# Substitutions in a Nanobody Against a Deaminase-Domain Protein

The target is a CMP/dCMP-type deaminase domain-containing protein from the Terrabacteria group, and the binder is a nanobody. Both chains are numbered sequentially as shown.

Target sequence: MCGTVGAAIETATGDVFVGVCVDTASSLGFCAEHSAAAAMLTAGQSEIVRMVAVDRHGAVLAPCGRCREFIIQLDEANVDTLVMTDLDSSIALRELLPFR

Starting nanobody, the first baseline: QVQLVESGGGSVQAGGSLRLSCAASGNTDSIFLMGWFRQGPGKEREGVASIIVAAGLPYYTDSVKGRFTISQDNAKNTIYLQMNSLKPEDTAMYFCAGLAAGGGSWDSAKDYNYWGRGTQVTVSS

The two are predicted to dock like this:
């Protein structure tokens, strides 16, 4: 069921990396955000200014908690990453973290 | 399999406009990103514009921002490139491409899975 969710990540240099989810019958897949971030990391970048994930119908999806933590651990600046909540709105990733 | 078919290329004087179309057919539900690449004489293929198909989110290379607009008609599985204020340096073979698996950079040709045969755009001064 790959390709049911995709993601795009814009870096501090203005580059845009994209990825599709990997989904397997044994639940060995990973989120589209991981795919896009892996492409970014392979290119030697880690600072993300904006990101979006969408389903196959174009609805904007919030990242799950696992993806939020993963993105933050890539670069300390990523607490300020703007995560799109719909096509016209975004919120800083720090605002999606649970309170201690 | 996915097939991509471009149309709308041609010759125009500098300052003119053209609209390219790319119709996708086959197993198109898997396509996440569609876009346009171009290759001029003696140059490498470069990304021009792309769009997240279902959501309509576009990306552009800097040299075409403000002049080119990518758009989509999901009912027809078709994307368009409206090219305004054309310059001689826009002369190239324009290719439609689709990304359905994997990942990479929006403007990196090697990361796209499906390709059309191209349509020639020639801008004369």
């Amino acid at each position: 069921m790959c390709g049911t969710v995709g993601a795009a990540i814009e870096t501090a240099t203005g580059d845009v990396f994209v990825g599709v989810c990997v989904d397997t019958a044994s639940s060995l897949g990973f989120c589209a955000e991981h795919s896009a971030a892996a492409a970014m990391l392979t290119a030697g970048q880690s600072e993300i200014v904006r990101m979006v994930a969408v389903d196959r119908h174009g609805a904007v999806l919030a990242p799950c908690g696992r993806c939020r933590e993963f993105i933050i651990q890539l670069d300390e600046a990523n607490v300020d990453t703007l995560v799109m909540t719909d096509l016209d709105s975004s919120i800083a990733l720090r605002e999606l973290l649970p309170f201690r | 399999q996915v097939q991509l078919v471009e149309s709308g290329g041609g010759s125009v004087q500098a300052g003119g406009s053209l609209r390219l179309s790319c119709a996708a057919s086959g197993n198109t539900d898997s396509i996440f990103l569609m876009g346009w690449f171009r290759q001029g004489p003696g140059k490498e293929r470069e990304g021009v514009a792309s769009i997240i198909v279902a959501a309509g989110l576009p990306y552009y290379t800097d040299s075409v921002k403000g002049r080119f607009t990518i758009s989509q008609d999901n009912a027809k599985n078709t994307i368009y490139l409206q090219m305004n204020s054309l310059k001689p340096e826009d002369t190239a073979m324009y290719f439609c491409a689709g990304l359905a698996a994997g990942g990479g950079s929006w403007d990196s040709a090697k990361d796209y899975n499906y390709w059309g045969r191209g349509t020639q755009v020639t801008v004369s001064s």

Every structure and every binding outcome below comes from computational prediction; none has been measured.

## 1. G104P and W106F

The first candidate changes two CDR3 residues of the binder, G104P and W106F. The predicted effect of the pair on binding is strongly detrimental, so the baseline is kept. In the baseline, the backbones of G104 and W106 hydrogen-bond to the backbones of target V18 and V16, and the W106 side chain also packs against V16. The candidate has no reliable predicted placement, so neither contact can be assumed to survive. Proline's restricted backbone is a plausible cause at 104, though the pair does not separate the two substitutions.

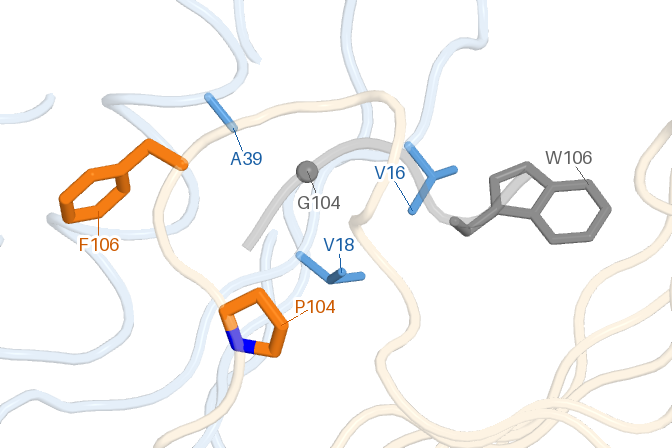
Close-up of G104P and W106F near target residues V16, V18 and A39, with the old side chains in gray, the new ones in orange and the target in blue. The close-ups each come from a single predicted structure, whose polar contacts are dashed; the text goes by what most predictions agree on, which may be fewer bonds.

## 2. I52W and Y59L

This candidate alters CDR2 of the binder with I52W and Y59L. In silico, the pair should lower affinity for the target by a large margin, and the baseline stands. I52 makes only slight contact with target A8, V52 and V54, while Y59 packs against target V16. With both changed, the model gives no trustworthy pose. Tryptophan may be too bulky for the space isoleucine occupies, and leucine removes an aromatic ring at 59; either change could contribute.

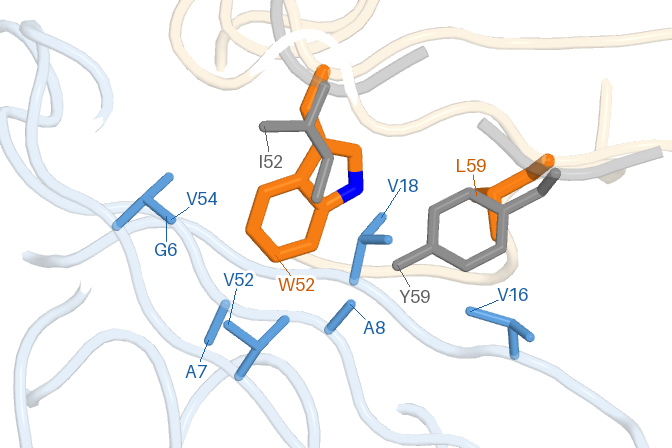
Close-up of I52W and Y59L with target residues G6, A7, A8, V16, V18, V52 and V54.

## 3. A54R and W106F

Here A54R in CDR2 joins W106F in CDR3. Compared with the baseline, the pair is predicted to enhance affinity for the target, and both substitutions are carried forward. A54 lies lightly against the target loop D55–H57 and G58. R54 instead hydrogen-bonds through its side chain to the backbone of target R56 and packs on H57. F106 keeps both the backbone hydrogen bond and the packing to V16, and the binder's Y59 now also packs on A8. Arginine's long, polar side chain probably suits this loop better than alanine's methyl group, although the gain belongs to the pair.

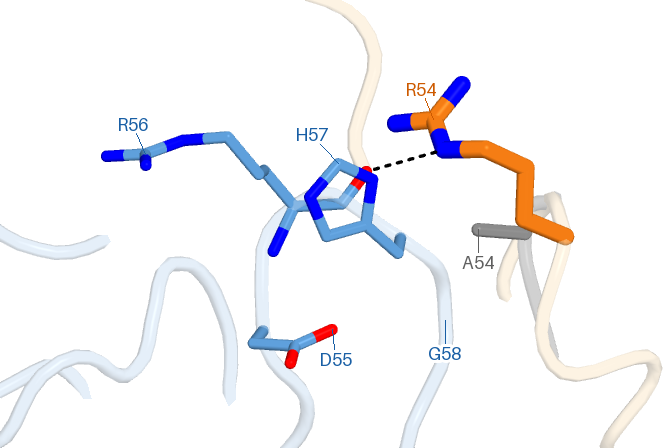
Close-up of A54R with target residues D55, R56, H57 and G58.

## 4. L33Y and L57F

The next candidate introduces two aromatic residues into the binder, L33Y in CDR1 and L57F in CDR2. The pair likely makes the binder looser than the baseline in the predictions, so neither substitution is kept. Yet the modelled contacts increase. Y33 still packs on target V18 and its side chain gains hydrogen bonds to the backbones of A7 and G19; F57 keeps V52, M84 and L87 and adds V60 and D86. The binder's F32 gains T4 and V5 but loses A7. These contacts do not explain the decline: more of them does not guarantee a better prediction.

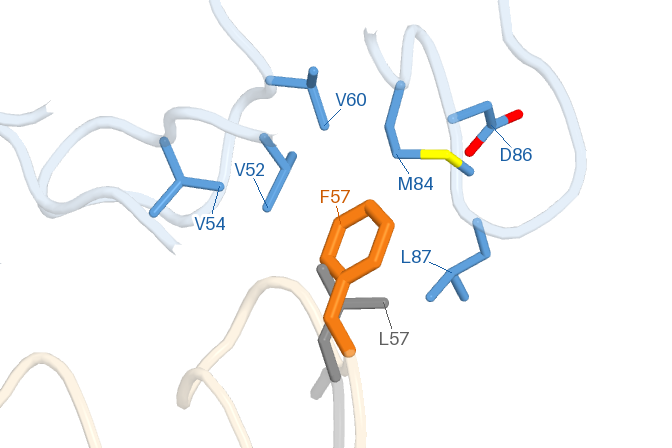
Close-up of L57F with target residues V52, V54, V60, M84, D86 and L87.

## 5. R54S and G104Y

This candidate replaces the newly acquired arginine of CDR2 and a CDR3 glycine: R54S and G104Y. After these substitutions, the binder is predicted to show a large loss in affinity relative to the baseline, which remains unchanged. R54 holds the backbone of target R56 and packs on H57; G104 makes a backbone hydrogen bond with V18. No dependable pose emerges for the candidate. Serine is too short to replicate arginine's reach, and tyrosine puts a large side chain where there was none, so both are plausible contributors.

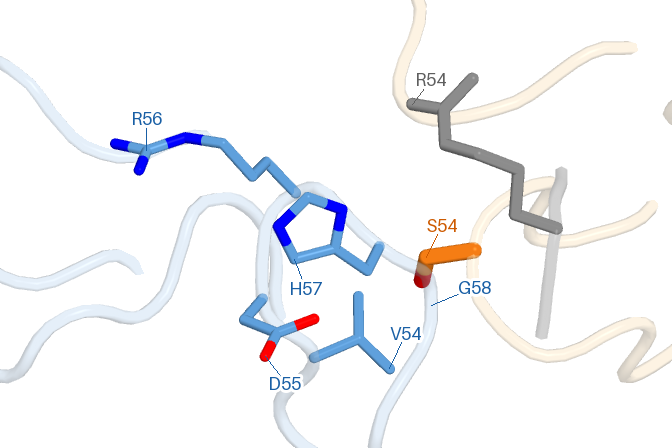
Close-up of R54S with target residues V54, D55, R56, H57 and G58.

## 6. F32Y and L99A

F32Y in CDR1 is combined with L99A in CDR3. The interface with the target is predicted to be far less stable than before, and the baseline is retained. F32 packs into a largely nonpolar patch of the target formed by G6, A7, V18, V20 and V54, while L99 only grazes V18 and V20. The candidate's placement is too uncertain to read. Tyrosine's added hydroxyl may be unwelcome in such nonpolar surroundings, and alanine offers less surface at 99, but the two effects cannot be separated.

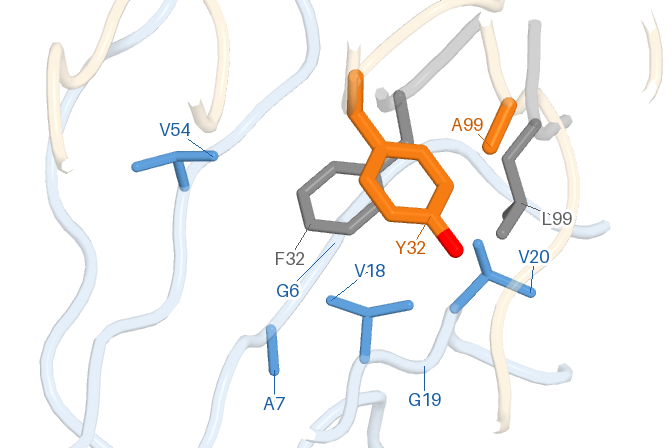
Close-up of F32Y and L99A with target residues G6, A7, V18, G19, V20 and V54.

## 7. L33Y and Y59R

L33Y returns, now beside Y59R in CDR2. The predicted effect of the pair on binding is severely detrimental, leaving the baseline in place. There, L33 packs on target V18 and Y59 on A8 and V16, but the model cannot place the candidate with confidence. Arginine brings a positive charge to a site where tyrosine meets small nonpolar residues, which is a reasonable suspect, though L33Y may share responsibility.

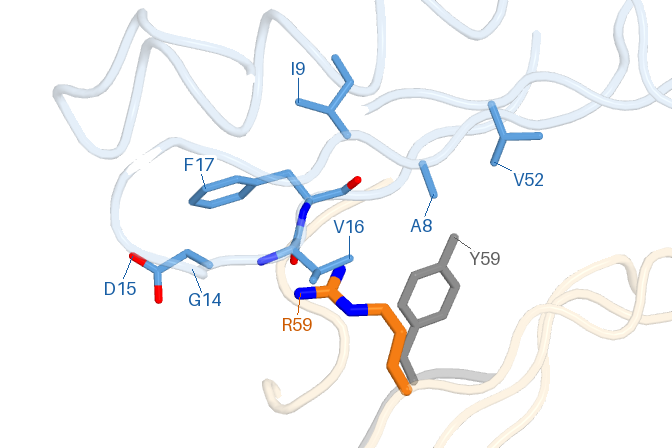
Close-up of Y59R with target residues A8, I9, G14, D15, V16, F17 and V52.

## 8. L99F and F106I

Two hydrophobic residues of CDR3 are exchanged for others: L99F and F106I. In silico, the pair should raise affinity for the target, and both enter the new baseline. L99 scarcely meets target V18 and V20, whereas F99 packs firmly on both. I106 preserves the backbone hydrogen bond and packing to V16 and adds packing on V18. Y59 of the binder loses its contact with A8. The improvement plausibly reflects greater nonpolar contact with the valines, but it cannot be divided between the two substitutions.

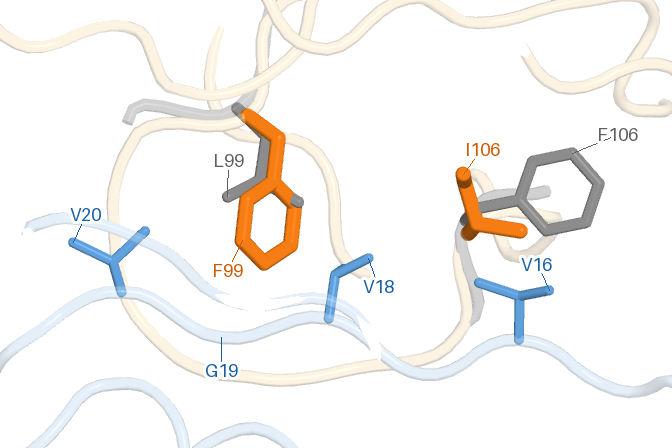
Close-up of L99F and F106I with target residues V16, V18, G19 and V20.

## 9. F32W and F99W

Both phenylalanines, in CDR1 and CDR3, become tryptophan: F32W and F99W. Compared with the baseline, the pair is predicted to reduce affinity for the target, and it is not adopted. W32 keeps target G6, A7, V18 and V20 but loses V54; W99 keeps V18 but loses V20. The backbone hydrogen bond between the binder's G102 and V20 also disappears. The larger rings probably do not fit as neatly as phenylalanine's.

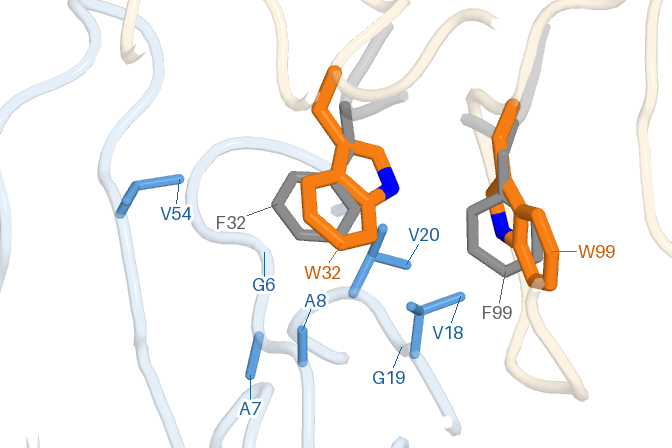
Close-up of F32W and F99W with target residues G6, A7, A8, V18, G19, V20 and V54.

## 10. F32L and S105H

This candidate pairs F32L in CDR1 with S105H in CDR3. The substitutions likely make the binder neither tighter nor looser than the baseline, as far as the model can tell, and they are not carried forward. L32 retains only target G6 and V20 from the five residues F32 touches. H105 keeps S105's packing on F17 and adds a hydrogen bond and packing to D15. A loss at 32 may be offset by the polar gain at 105, but the pair alone cannot prove it.

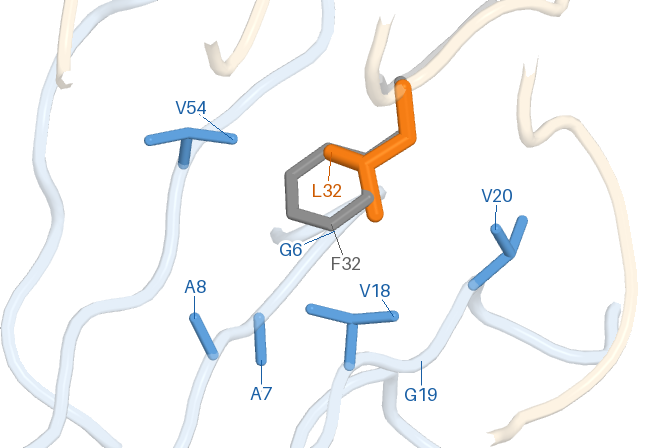
Close-up of F32L with target residues G6, A7, A8, V18, G19, V20 and V54.

## 11. F32L and I106P

F32L appears again, this time with I106P in CDR3. After these substitutions, the binder is predicted to show a large loss in affinity relative to the baseline, which persists. I106 joins its backbone to that of target V16 and packs on V16 and V18; the candidate yields no reliable pose. Since F32L is tolerated beside S105H, I106P is the likelier culprit here, perhaps because proline constrains a backbone that needs to hydrogen-bond.

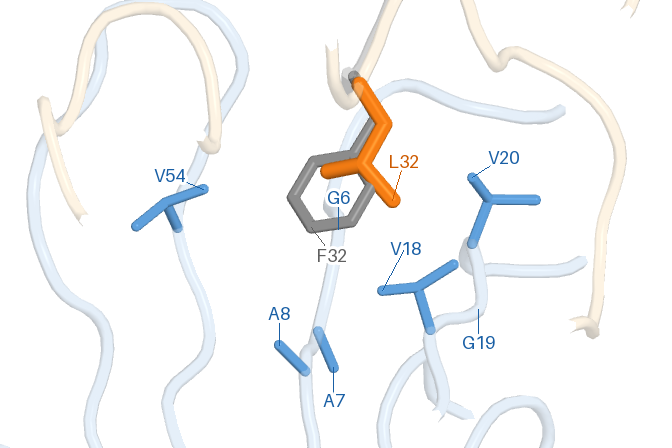
Close-up of F32L with target residues G6, A7, A8, V18, G19, V20 and V54.

## 12. R54K and G104R

Next come R54K in CDR2 and G104R in CDR3. The interface with the target is predicted to be much less stable than the baseline's, so neither is kept. The baseline's R54 contacts to target R56 and H57, and G104's backbone bond with V18, have no confidently modelled counterpart. Lysine preserves the positive charge at 54, so the long side chain imposed on glycine 104 is a plausible problem, but R54K is not cleared.

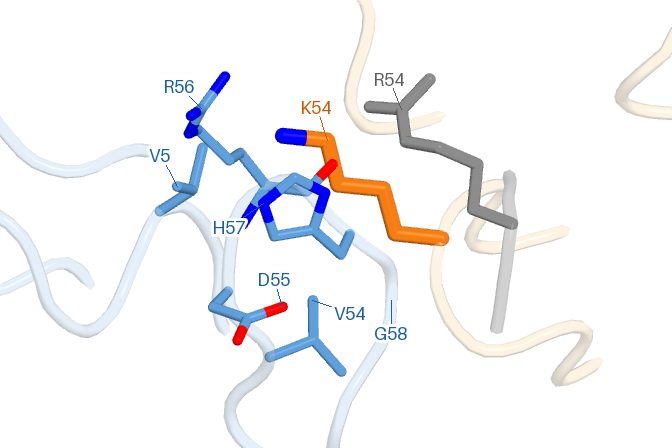
Close-up of R54K with target residues V5, V54, D55, R56, H57 and G58.

## 13. A100N and S105G

Two CDR3 positions change: A100N and S105G. The predicted effect of the pair on binding is strongly detrimental, and the baseline stays. N100 touches target V20 as lightly as A100 does. G105 gives up serine's packing on F17 for faint contact with V16 and F17. Losing the side chain at 105 may matter, but these small changes do not fully account for so large a drop.

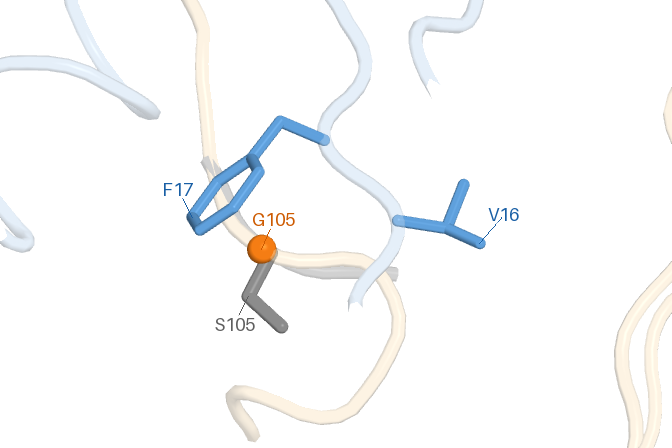
Close-up of S105G with target residues V16 and F17.

## 14. F32V and S105L

F32V in CDR1 accompanies S105L in CDR3. In silico, the pair should lower affinity for the target substantially, and the baseline is unchanged. F32 covers target G6, A7, V18, V20 and V54, and S105 packs on F17; neither set of contacts can be traced in the candidate's uncertain pose. Valine is much smaller than phenylalanine and may leave the nonpolar patch underfilled, though S105L could also be at fault.

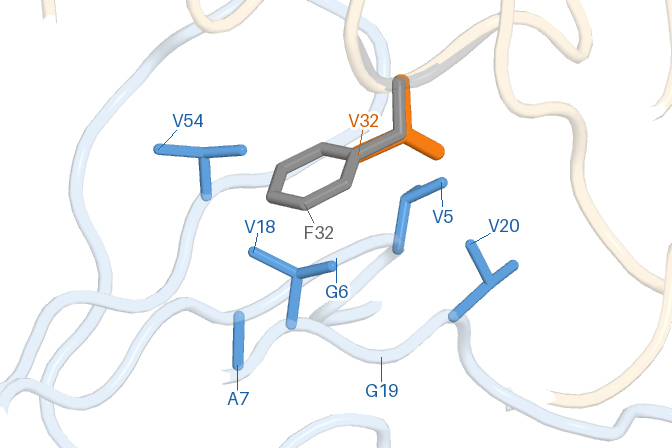
Close-up of F32V with target residues V5, G6, A7, V18, G19, V20 and V54.

## 15. F99T and G104W

Within CDR3, this candidate combines F99T and G104W. Compared with the baseline, the pair is predicted to reduce affinity for the target sharply, so it is set aside. F99 packs on target V18 and V20, and G104 hydrogen-bonds through its backbone to V18. The model offers no firm pose in which to find either interaction. Threonine is smaller and more polar than phenylalanine, while tryptophan adds great bulk at a glycine; both could hurt.

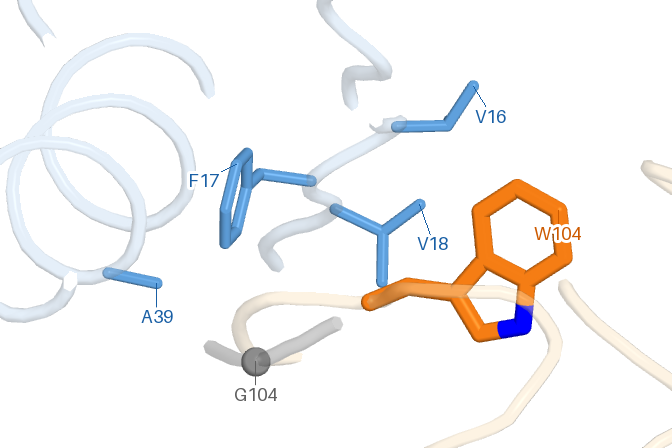
Close-up of G104W with target residues V16, F17, V18 and A39.

## 16. F32M and I106W

F32M in CDR1 is joined by I106W in CDR3. The pair likely makes the binder looser than the baseline, by the model's estimate, and is not retained. M32 keeps target G6, A7, V18 and V20 but not V54. W106 maintains the backbone hydrogen bond and packing to V16 but loses I106's packing on V18. The modest loss of nonpolar contact at both positions is consistent with the outcome.

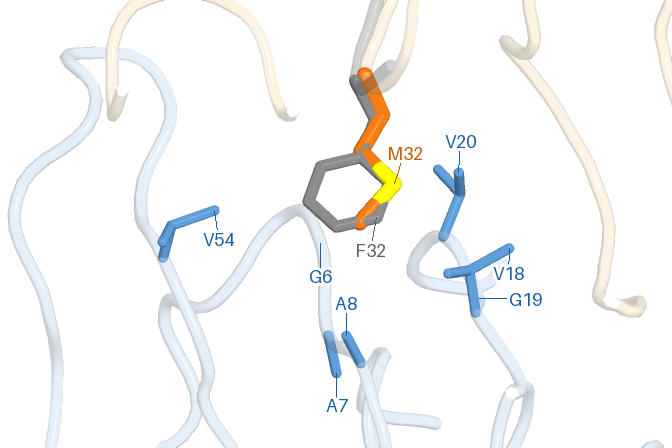
Close-up of F32M with target residues G6, A7, A8, V18, G19, V20 and V54.

## 17. A55V and G104Y

The last candidate places A55V in CDR2 beside G104Y in CDR3. After these substitutions, the binder is predicted to show a large loss in affinity relative to the baseline, which therefore survives. A55 packs on target G58 and G104 bonds to the backbone of V18, but the candidate has no credible pose. Added bulk at either position is a possible cause.

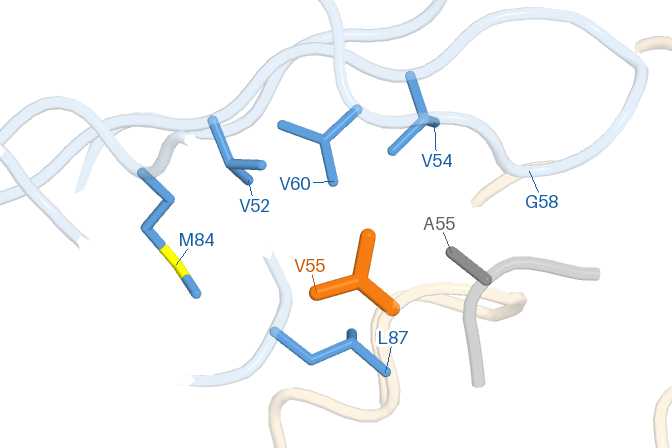
Close-up of A55V with target residues V52, V54, G58, V60, M84 and L87.

## The final design and what this target wants

The overall best is the baseline set at candidate 8, which differs from the starting nanobody by A54R, L99F and W106I. It is predicted to bind better than the start, with moderate confidence in its modelled interface.

Final nanobody: QVQLVESGGGSVQAGGSLRLSCAASGNTDSIFLMGWFRQGPGKEREGVASIIVRAGLPYYTDSVKGRFTISQDNAKNTIYLQMNSLKPEDTAMYFCAGFAAGGGSIDSAKDYNYWGRGTQVTVSS

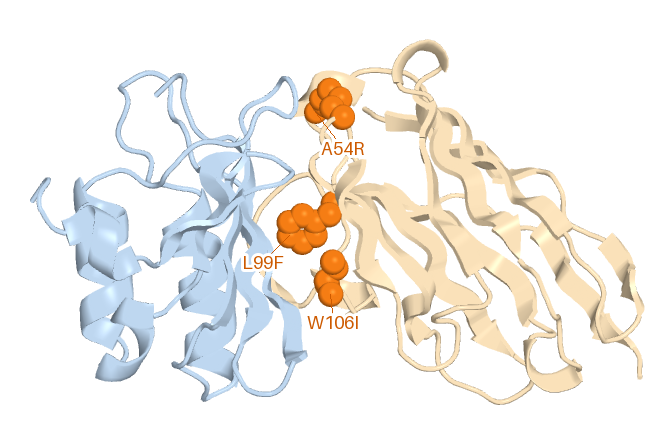
The whole final complex, with the target in pale blue, the binder in pale orange and the side chains that differ from the start as orange spheres.

The predictions favor a nonpolar surface on the binder against the target's valine-rich strands, anchored by backbone hydrogen bonds from CDR3. At 32, phenylalanine is the safest choice: leucine reaches parity only beside S105H, and tyrosine, tryptophan, valine and methionine all occur in weaker pairs. At 99, phenylalanine belongs to an improved pair, while alanine, threonine and tryptophan appear only in losing ones. Position 106 suits isoleucine, with phenylalanine also workable; proline is best avoided.

Glycine at 104 deserves the most caution. Proline, tyrosine, arginine and tryptophan all accompany large predicted losses there, although always with a second substitution. Near target R56 and H57, a long side chain able to hydrogen-bond, such as arginine at 54, looks useful; serine and lysine remain unresolved because both were tried alongside changes at 104.

Elsewhere, the evidence favors keeping leucine at 33 and 57, tyrosine at 59 and a small alanine at 55, but each rests on paired substitutions. At 105, serine is sound and histidine may be tolerated for its contact with target D15, while glycine and leucine occur in much weaker candidates. Above all, added contacts are not enough: L33Y with L57F gains several and still fares worse in the predictions.